Scientist: The target is ApaG, the Co2+/Mg2+ efflux protein from Saccharibacter, and the binder is a 64-residue helical minibinder.

The target sequence is: MKAPPCYTATTHDVVVSVRTFWLEEHSTPEESQYAWLYHVVIDNGSSENLQLLSRSWTTLDANGQREDTQGLGVVGEQPFIAAKGQYQYTSGAELKTPTGFMKGLFHMIAPDSRQHFDITIPTVSLDSPHHGGLIH

The starting binder is: MTLQEVVEMMYKLMKKNKAKSEEDVKRLLIENYDEFKDDIDEEEMRILYSALIYILKILLAMYN

Folding the sequences together gives this model.
């Protein structure tokens, strides 16, 4: 059994892992709509409690179209992630092409020290069975 | 079955059965567990469930 792709990035003691799932049922290739789910695991390996405040992300589709987005929290929350704790969530992404990339940052604060951190979200390849071997 | 295939199968089942609640998702998972039980470990099951709850939100938005 082949393991699904998992992308990781480490910033200090915080590890962000992302897995992607193509959504055939929510995609309309004839209308240039391609959809994925992505599942994020945030492992806080530090000794500090963290709070996720906001996130930014960039998508790049196969036509070179770039979109930059920022938003408060994730999935309607600004979760606290305990020292040595973990937080997981699932969200969705859409592109106008059958393949592309997604990357970003979580902006977090350690409430006890009031320090702010940018935590890297790994670059993720969004792939579908409809791609025609596009080269980036 | 890969985790990707299980997600797609469950999405189709949730649409067909007009799942409206987390309880409906759990029921569908239980009813179909034998088809993927040997292919999905405990971590993947948690990921699967998280994915299906997001799909539920998509479907609920579409019903209105």

What does the site look like?

Colleague: It is a patch of target strands, including F21, L37, H39 and T90 through G92, beside a short helical stretch carrying E24, E25 and H26. The binder meets it with helices 1 and 3. Every structure and binding verdict here is computed rather than measured.

Scientist: With the starting binder as the current lead, does V7D+E8I increase predicted binding, decrease it, or leave it unchanged?

Colleague: It decreases sharply, and the binder cannot be placed reliably. In the lead, V7 rests on target F21, while E8 lies against target L23 and E24 and hydrogen-bonds to the E24 backbone. Aspartate would put a charge against an aromatic ring, and an isoleucine side chain cannot hydrogen-bond, so either substitution could be responsible.

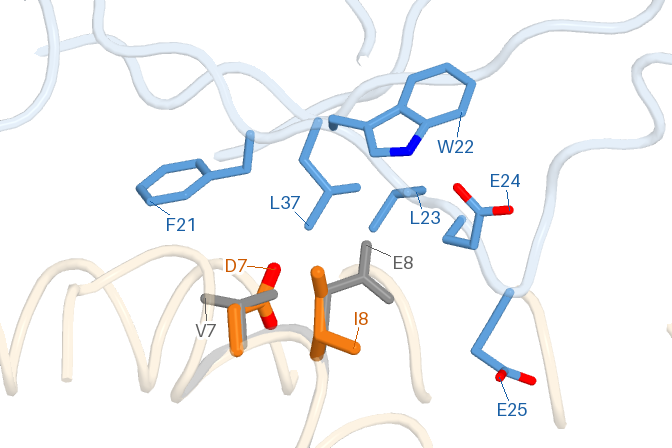
V7D+E8I laid onto the earlier pose near target F21, L23 and E24, with old side chains gray, new ones orange and target residues blue. Only one of the repeated predictions is pictured each time, with dashes for its possible hydrogen bonds; a bond that most other predictions lack is treated as absent in the text.

Scientist: Does predicted binding survive E43Q+Y54D intact?

Colleague: No, it weakens greatly, leaving no dependable pose. Binder E43 has no steady partner, but Y54 spreads over target L37, T90, S91 and G92 and hydrogen-bonds to the G92 backbone. Aspartate is probably too short to cover that surface.

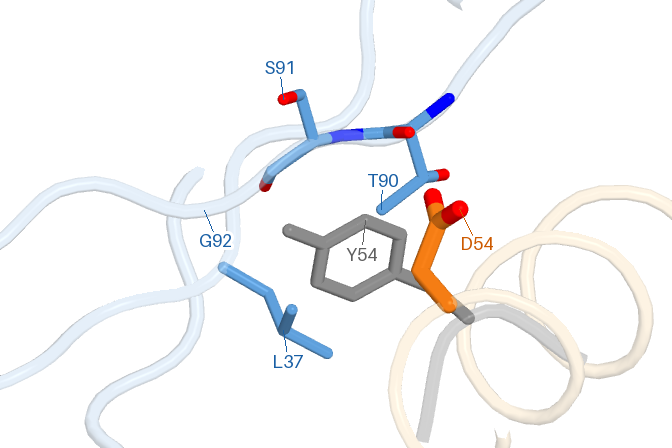
Y54D with target L37, T90, S91 and G92.

Scientist: Tell me whether E43F+A51D affects binding.

Colleague: It seems to: predicted binding is far weaker, and the placement is uncertain. Binder A51 just grazes target L37 and T90. A larger, charged side chain there may be crowded and cut off from water, although E43F could also contribute.

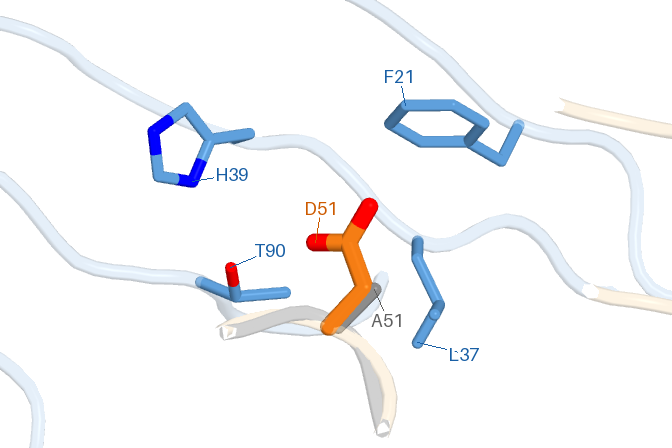
A51D laid onto the earlier pose near target F21, L37, H39 and T90.

Scientist: How would you classify the effect of K15E+S50D?

Colleague: Predicted binding decreases, and no clear pose emerges. In the lead, K15 forms a salt bridge with target E25, and S50 hydrogen-bonds to target T90. Reversing the charge plausibly turns attraction into repulsion, and aspartate cannot donate a hydrogen bond as serine can.

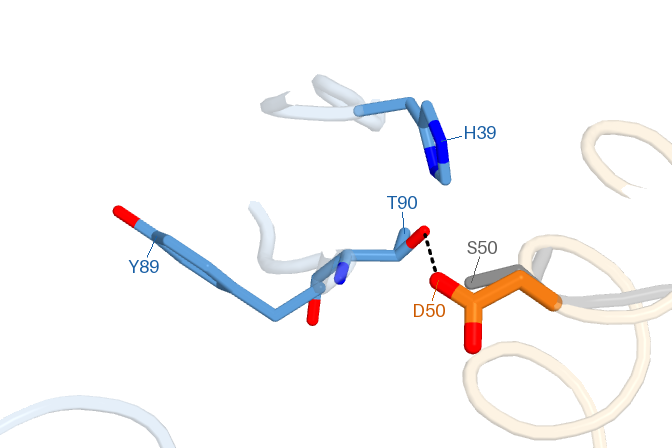
S50D with target H39, Y89 and T90.

Scientist: Does binding hold up under E8S+Y54E?

Colleague: Yes, it is predicted to be about the same, so the current lead stays. Binder S8 only brushes target W22 and E25, and the salt bridge from binder K15 disappears. Binder E54 loses target G92 but still lies against L37, T90 and S91. This suggests that glutamate is long enough to replace part of the ring's packing.

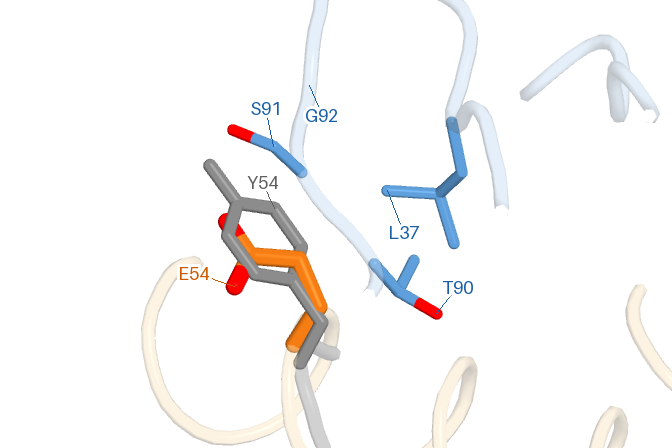
Y54E with target L37, T90, S91 and G92.

Scientist: Does I47L+Y54T make a difference?

Colleague: It appears to: modelled binding weakens greatly, with no trustworthy placement. Binder I47 sits against target R19, F21 and H39, where leucine's different branching may fit less well. Threonine at binder position 54 also lacks the reach of tyrosine or glutamate. The effects cannot be separated.

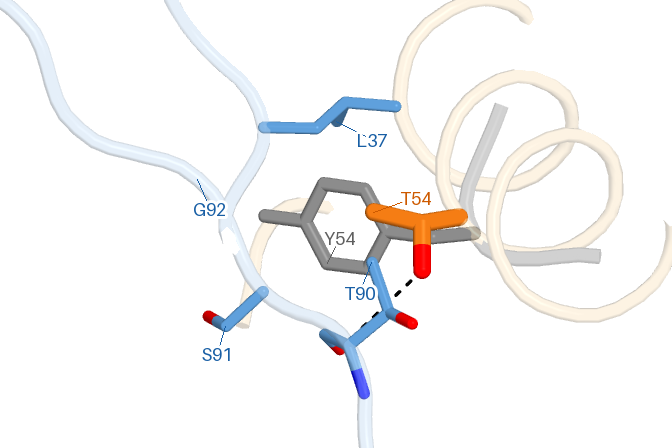
Y54T with target L37, T90, S91 and G92.

Scientist: Is binding increased, decreased or unchanged by Y11L+E43L?

Colleague: Greatly decreased in the prediction, and the pose is unresolved. Binder Y11 lies along target L23, E25 and H26 and hydrogen-bonds to H26. Leucine has neither the broad ring nor the hydroxyl. Since binder E43 makes no steady contact, losing the tyrosine is the likelier cause.

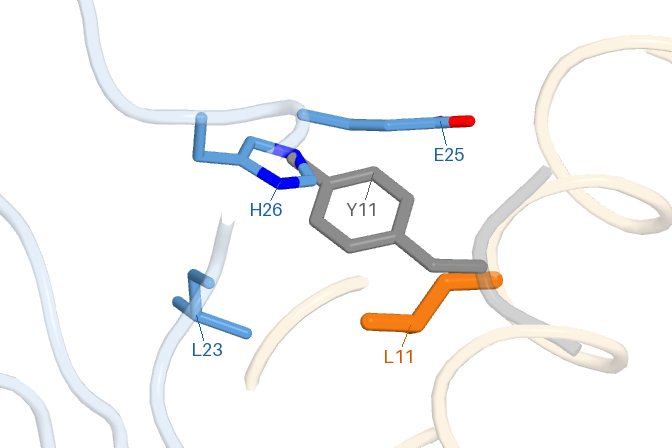
Y11L with target L23, E25 and H26.

Scientist: Does binding come through Y11I+I55A intact?

Colleague: No, it is predicted to weaken, and the binder has no reliable position. Isoleucine cannot reproduce the tyrosine's hydrogen bond to target H26, while alanine removes most of the binder I55 side chain that meets target L37. Both losses may matter.

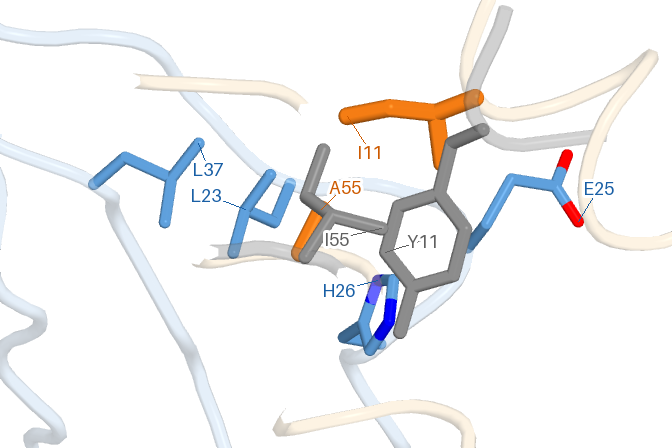
Y11I+I55A with target L23, E25, H26 and L37.

Scientist: Tell me whether E8N+K12H changes binding.

Colleague: It seems to: predicted binding improves, and this design becomes the current lead. Binder N8 gives up glutamate's packing but hydrogen-bonds to the backbone of target W22 as well as E24, which suits an amide that can both donate and accept. Binder H12 hydrogen-bonds to target E25, where lysine only rests against it. Together these apparently outweigh losing binder L3's contact with target P4 and binder K15's salt bridge.

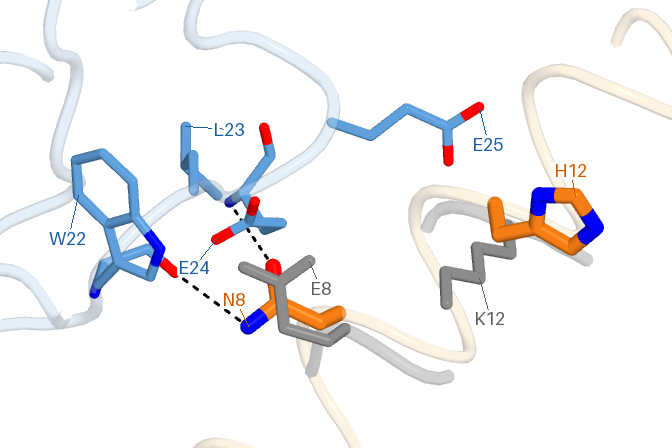
E8N+K12H with target W22, L23, E24 and E25.

Scientist: On that lead, classify the effect of Q4R+Y54S.

Colleague: Computed binding decreases steeply, without a credible pose. Binder Q4 touches target F21 and W22 and hydrogen-bonds to the W22 backbone, an arrangement the longer arginine may not manage. Serine at binder position 54 probably leaves the surface around target L37 and T90 uncovered.

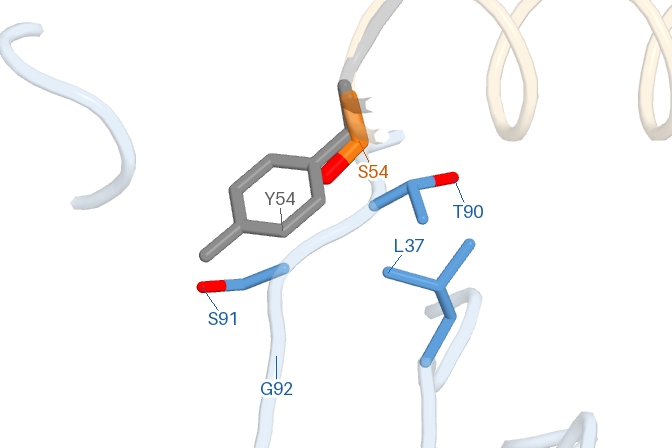
Y54S with target L37, T90, S91 and G92.

Scientist: Does binding survive Y54K+I58L?

Colleague: Yes, and it is predicted to improve, so both substitutions join the current lead. Binder K54 loses target G92 but keeps L37, T90 and S91, presumably through its long hydrocarbon stem. Binder L58 settles against target H26, which isoleucine only skims, and binder H12 gains packing against target E25. Neither substitution can take the credit alone.

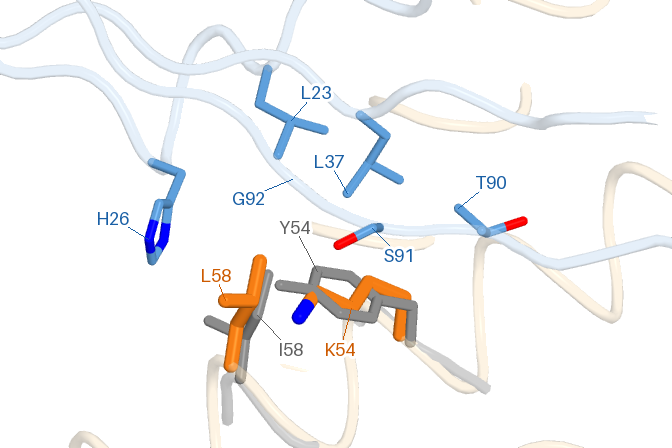
Y54K+I58L with target H26, L37, T90 and S91.

Scientist: Does R46N+I47W affect binding?

Colleague: Apparently so: predicted binding is much weaker, and the pose is in doubt. Binder R46 has only a glancing contact with target Q88, whereas I47 nestles against target F21 and H39. Tryptophan may simply be too bulky there.

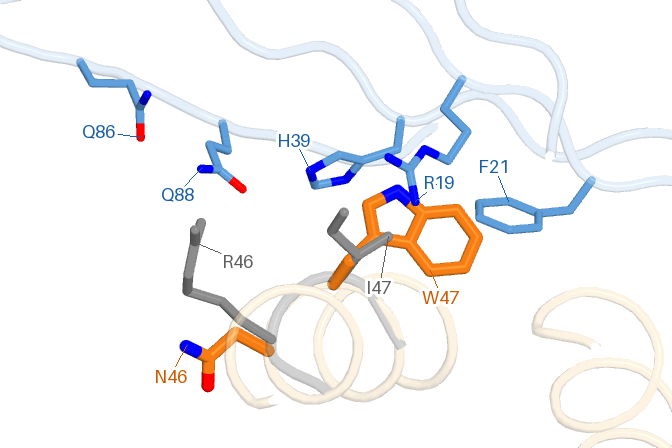
R46N+I47W laid onto the earlier pose near target R19, F21, H39 and Q88.

Scientist: Does K15L+E44D+I55M raise binding, lower it, or leave it alone?

Colleague: It lowers predicted binding. Yet binder L15 meets target E25 more fully than lysine does, binder D44 turns a faint contact with target R19 into a salt bridge, and binder M55 still lies on target L37. The contacts do not explain this result.

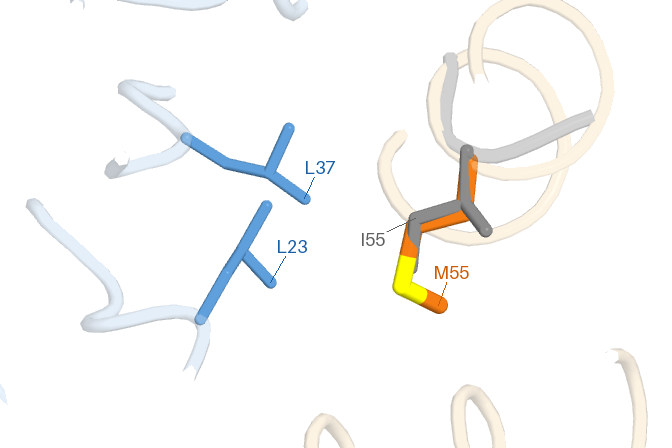
I55M with target L23 and L37.

Scientist: Is binding intact after L3H+L58V?

Colleague: No, it is predicted to weaken greatly, with no settled pose. In the lead, L3 covers target F21 and L58 meets target H26. Histidine is more polar than leucine and valine is shorter, so both contacts could suffer.

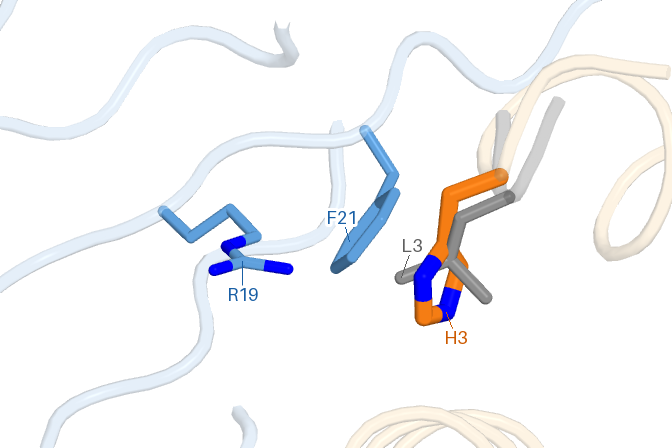
L3H laid onto the earlier pose near target R19 and F21.

Scientist: Tell me whether Y11I+A51P matters for binding.

Colleague: It seems to: modelled binding drops sharply, and the placement is unreliable. The binder again gives up the tyrosine that lies against target E25 and H26. Proline may also distort binder helix 3 where A51 approaches target L37 and T90.

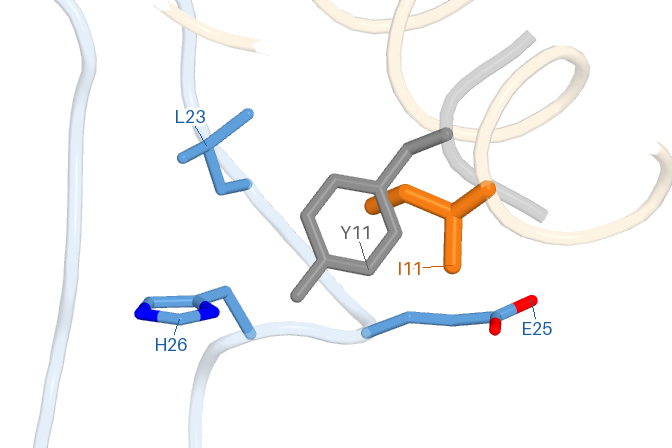
Y11I laid onto the earlier pose near target L23, E25 and H26.

Scientist: How do you classify H12L+K15Q?

Colleague: Predicted binding decreases. Binder L12 still touches target E25 but loses histidine's hydrogen bond, and binder Q15, like the lysine it replaces, hardly reaches that residue. Removing a hydrogen bond and a nearby positive charge probably makes a poorer match for the carboxylate.

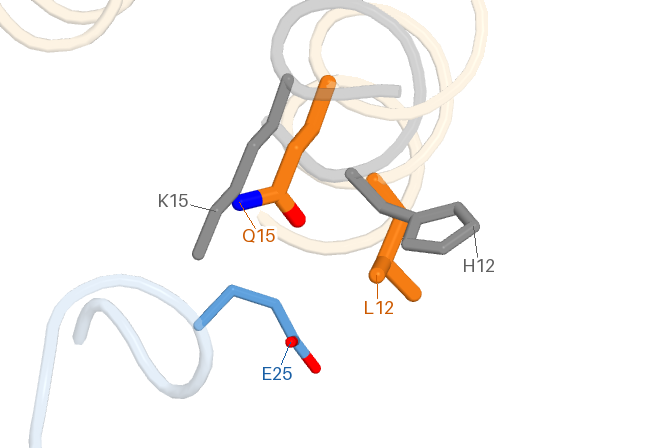
H12L+K15Q with target E25.

Scientist: Does binding hold up under R46E+K54E+M62K?

Colleague: Yes, and the prediction improves, making this the current lead. Binder E46 loses arginine's faint contact with target Q88, and binder E54 meets target L37, T90 and S91 just as lysine does. Binder K62 rests against target H26, which methionine only grazes. That closer contact may help, but no design isolates it.

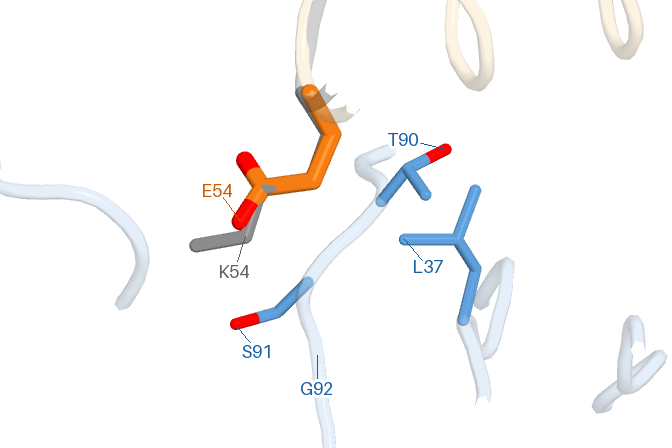
K54E with target L37, T90, S91 and G92.

Scientist: Does E46R+L52S change binding?

Colleague: It appears to: predicted binding improves, and this becomes the current lead. Neither position has a steady target contact before or after. Elsewhere, binder K15 regains its salt bridge with target E25, while binder H12 loses its packing there but keeps its hydrogen bond. The effect may be indirect, since contacts at the substituted positions do not explain it.

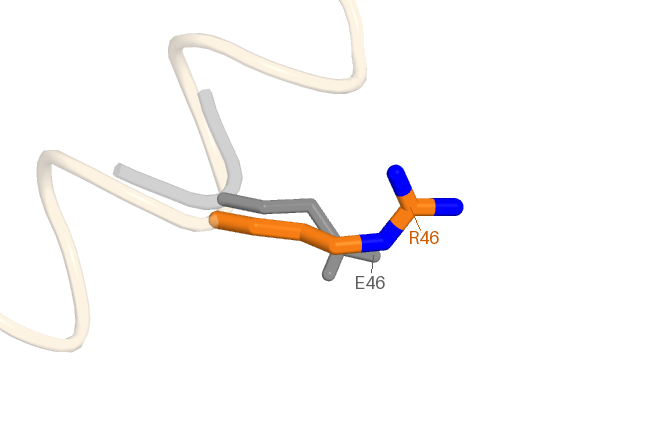
E46R, with no target residue close enough to be drawn.

Scientist: Which design is best overall?

Colleague: That last one, which is predicted to bind far better than the start and has a confidently modelled interface. It carries E8N+K12H+L52S+Y54E+I58L+M62K, with position 46 back to its original arginine.

Its sequence is: MTLQEVVNMMYHLMKKNKAKSEEDVKRLLIENYDEFKDDIDEEEMRILYSASIEILKLLLAKYN

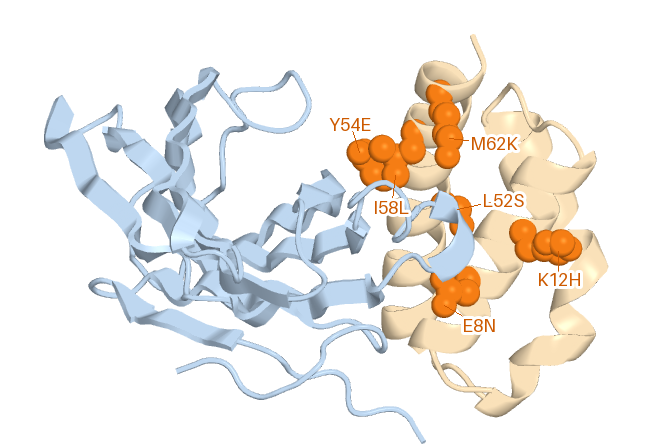
The final complex, with the target pale blue, the binder pale orange and side chains that differ from the start as orange spheres.

Scientist: So what does this target want from a binder?

Colleague: On the strands, the predictions favor aliphatic side chains: binder L3, V7 and I47 around target F21, and binder I55 on target L37. Hydrogen bonds flank them, from binder Q4 to the target W22 backbone and from binder S50 to target T90. Binder position 54 seems to need reach more than a particular charge, since tyrosine, lysine and glutamate are all accommodated, while designs with aspartate, threonine or serine fare far worse.

At the target helix, they favor binder Y11 and L58 against H26, with a hydrogen-bonding H12 and a positive K15 facing target E25. Binder N8 arrives in an improved design, but its backbone hydrogen bonds are not among the final contacts.

Because the substitutions come in groups, each preference is an inference. With that caution, the predictions favor keeping the binder's tyrosine at 11 and avoiding short side chains at 54, extra bulk at 47, proline at 51, and negative charges at 7, 15, 50 and 51.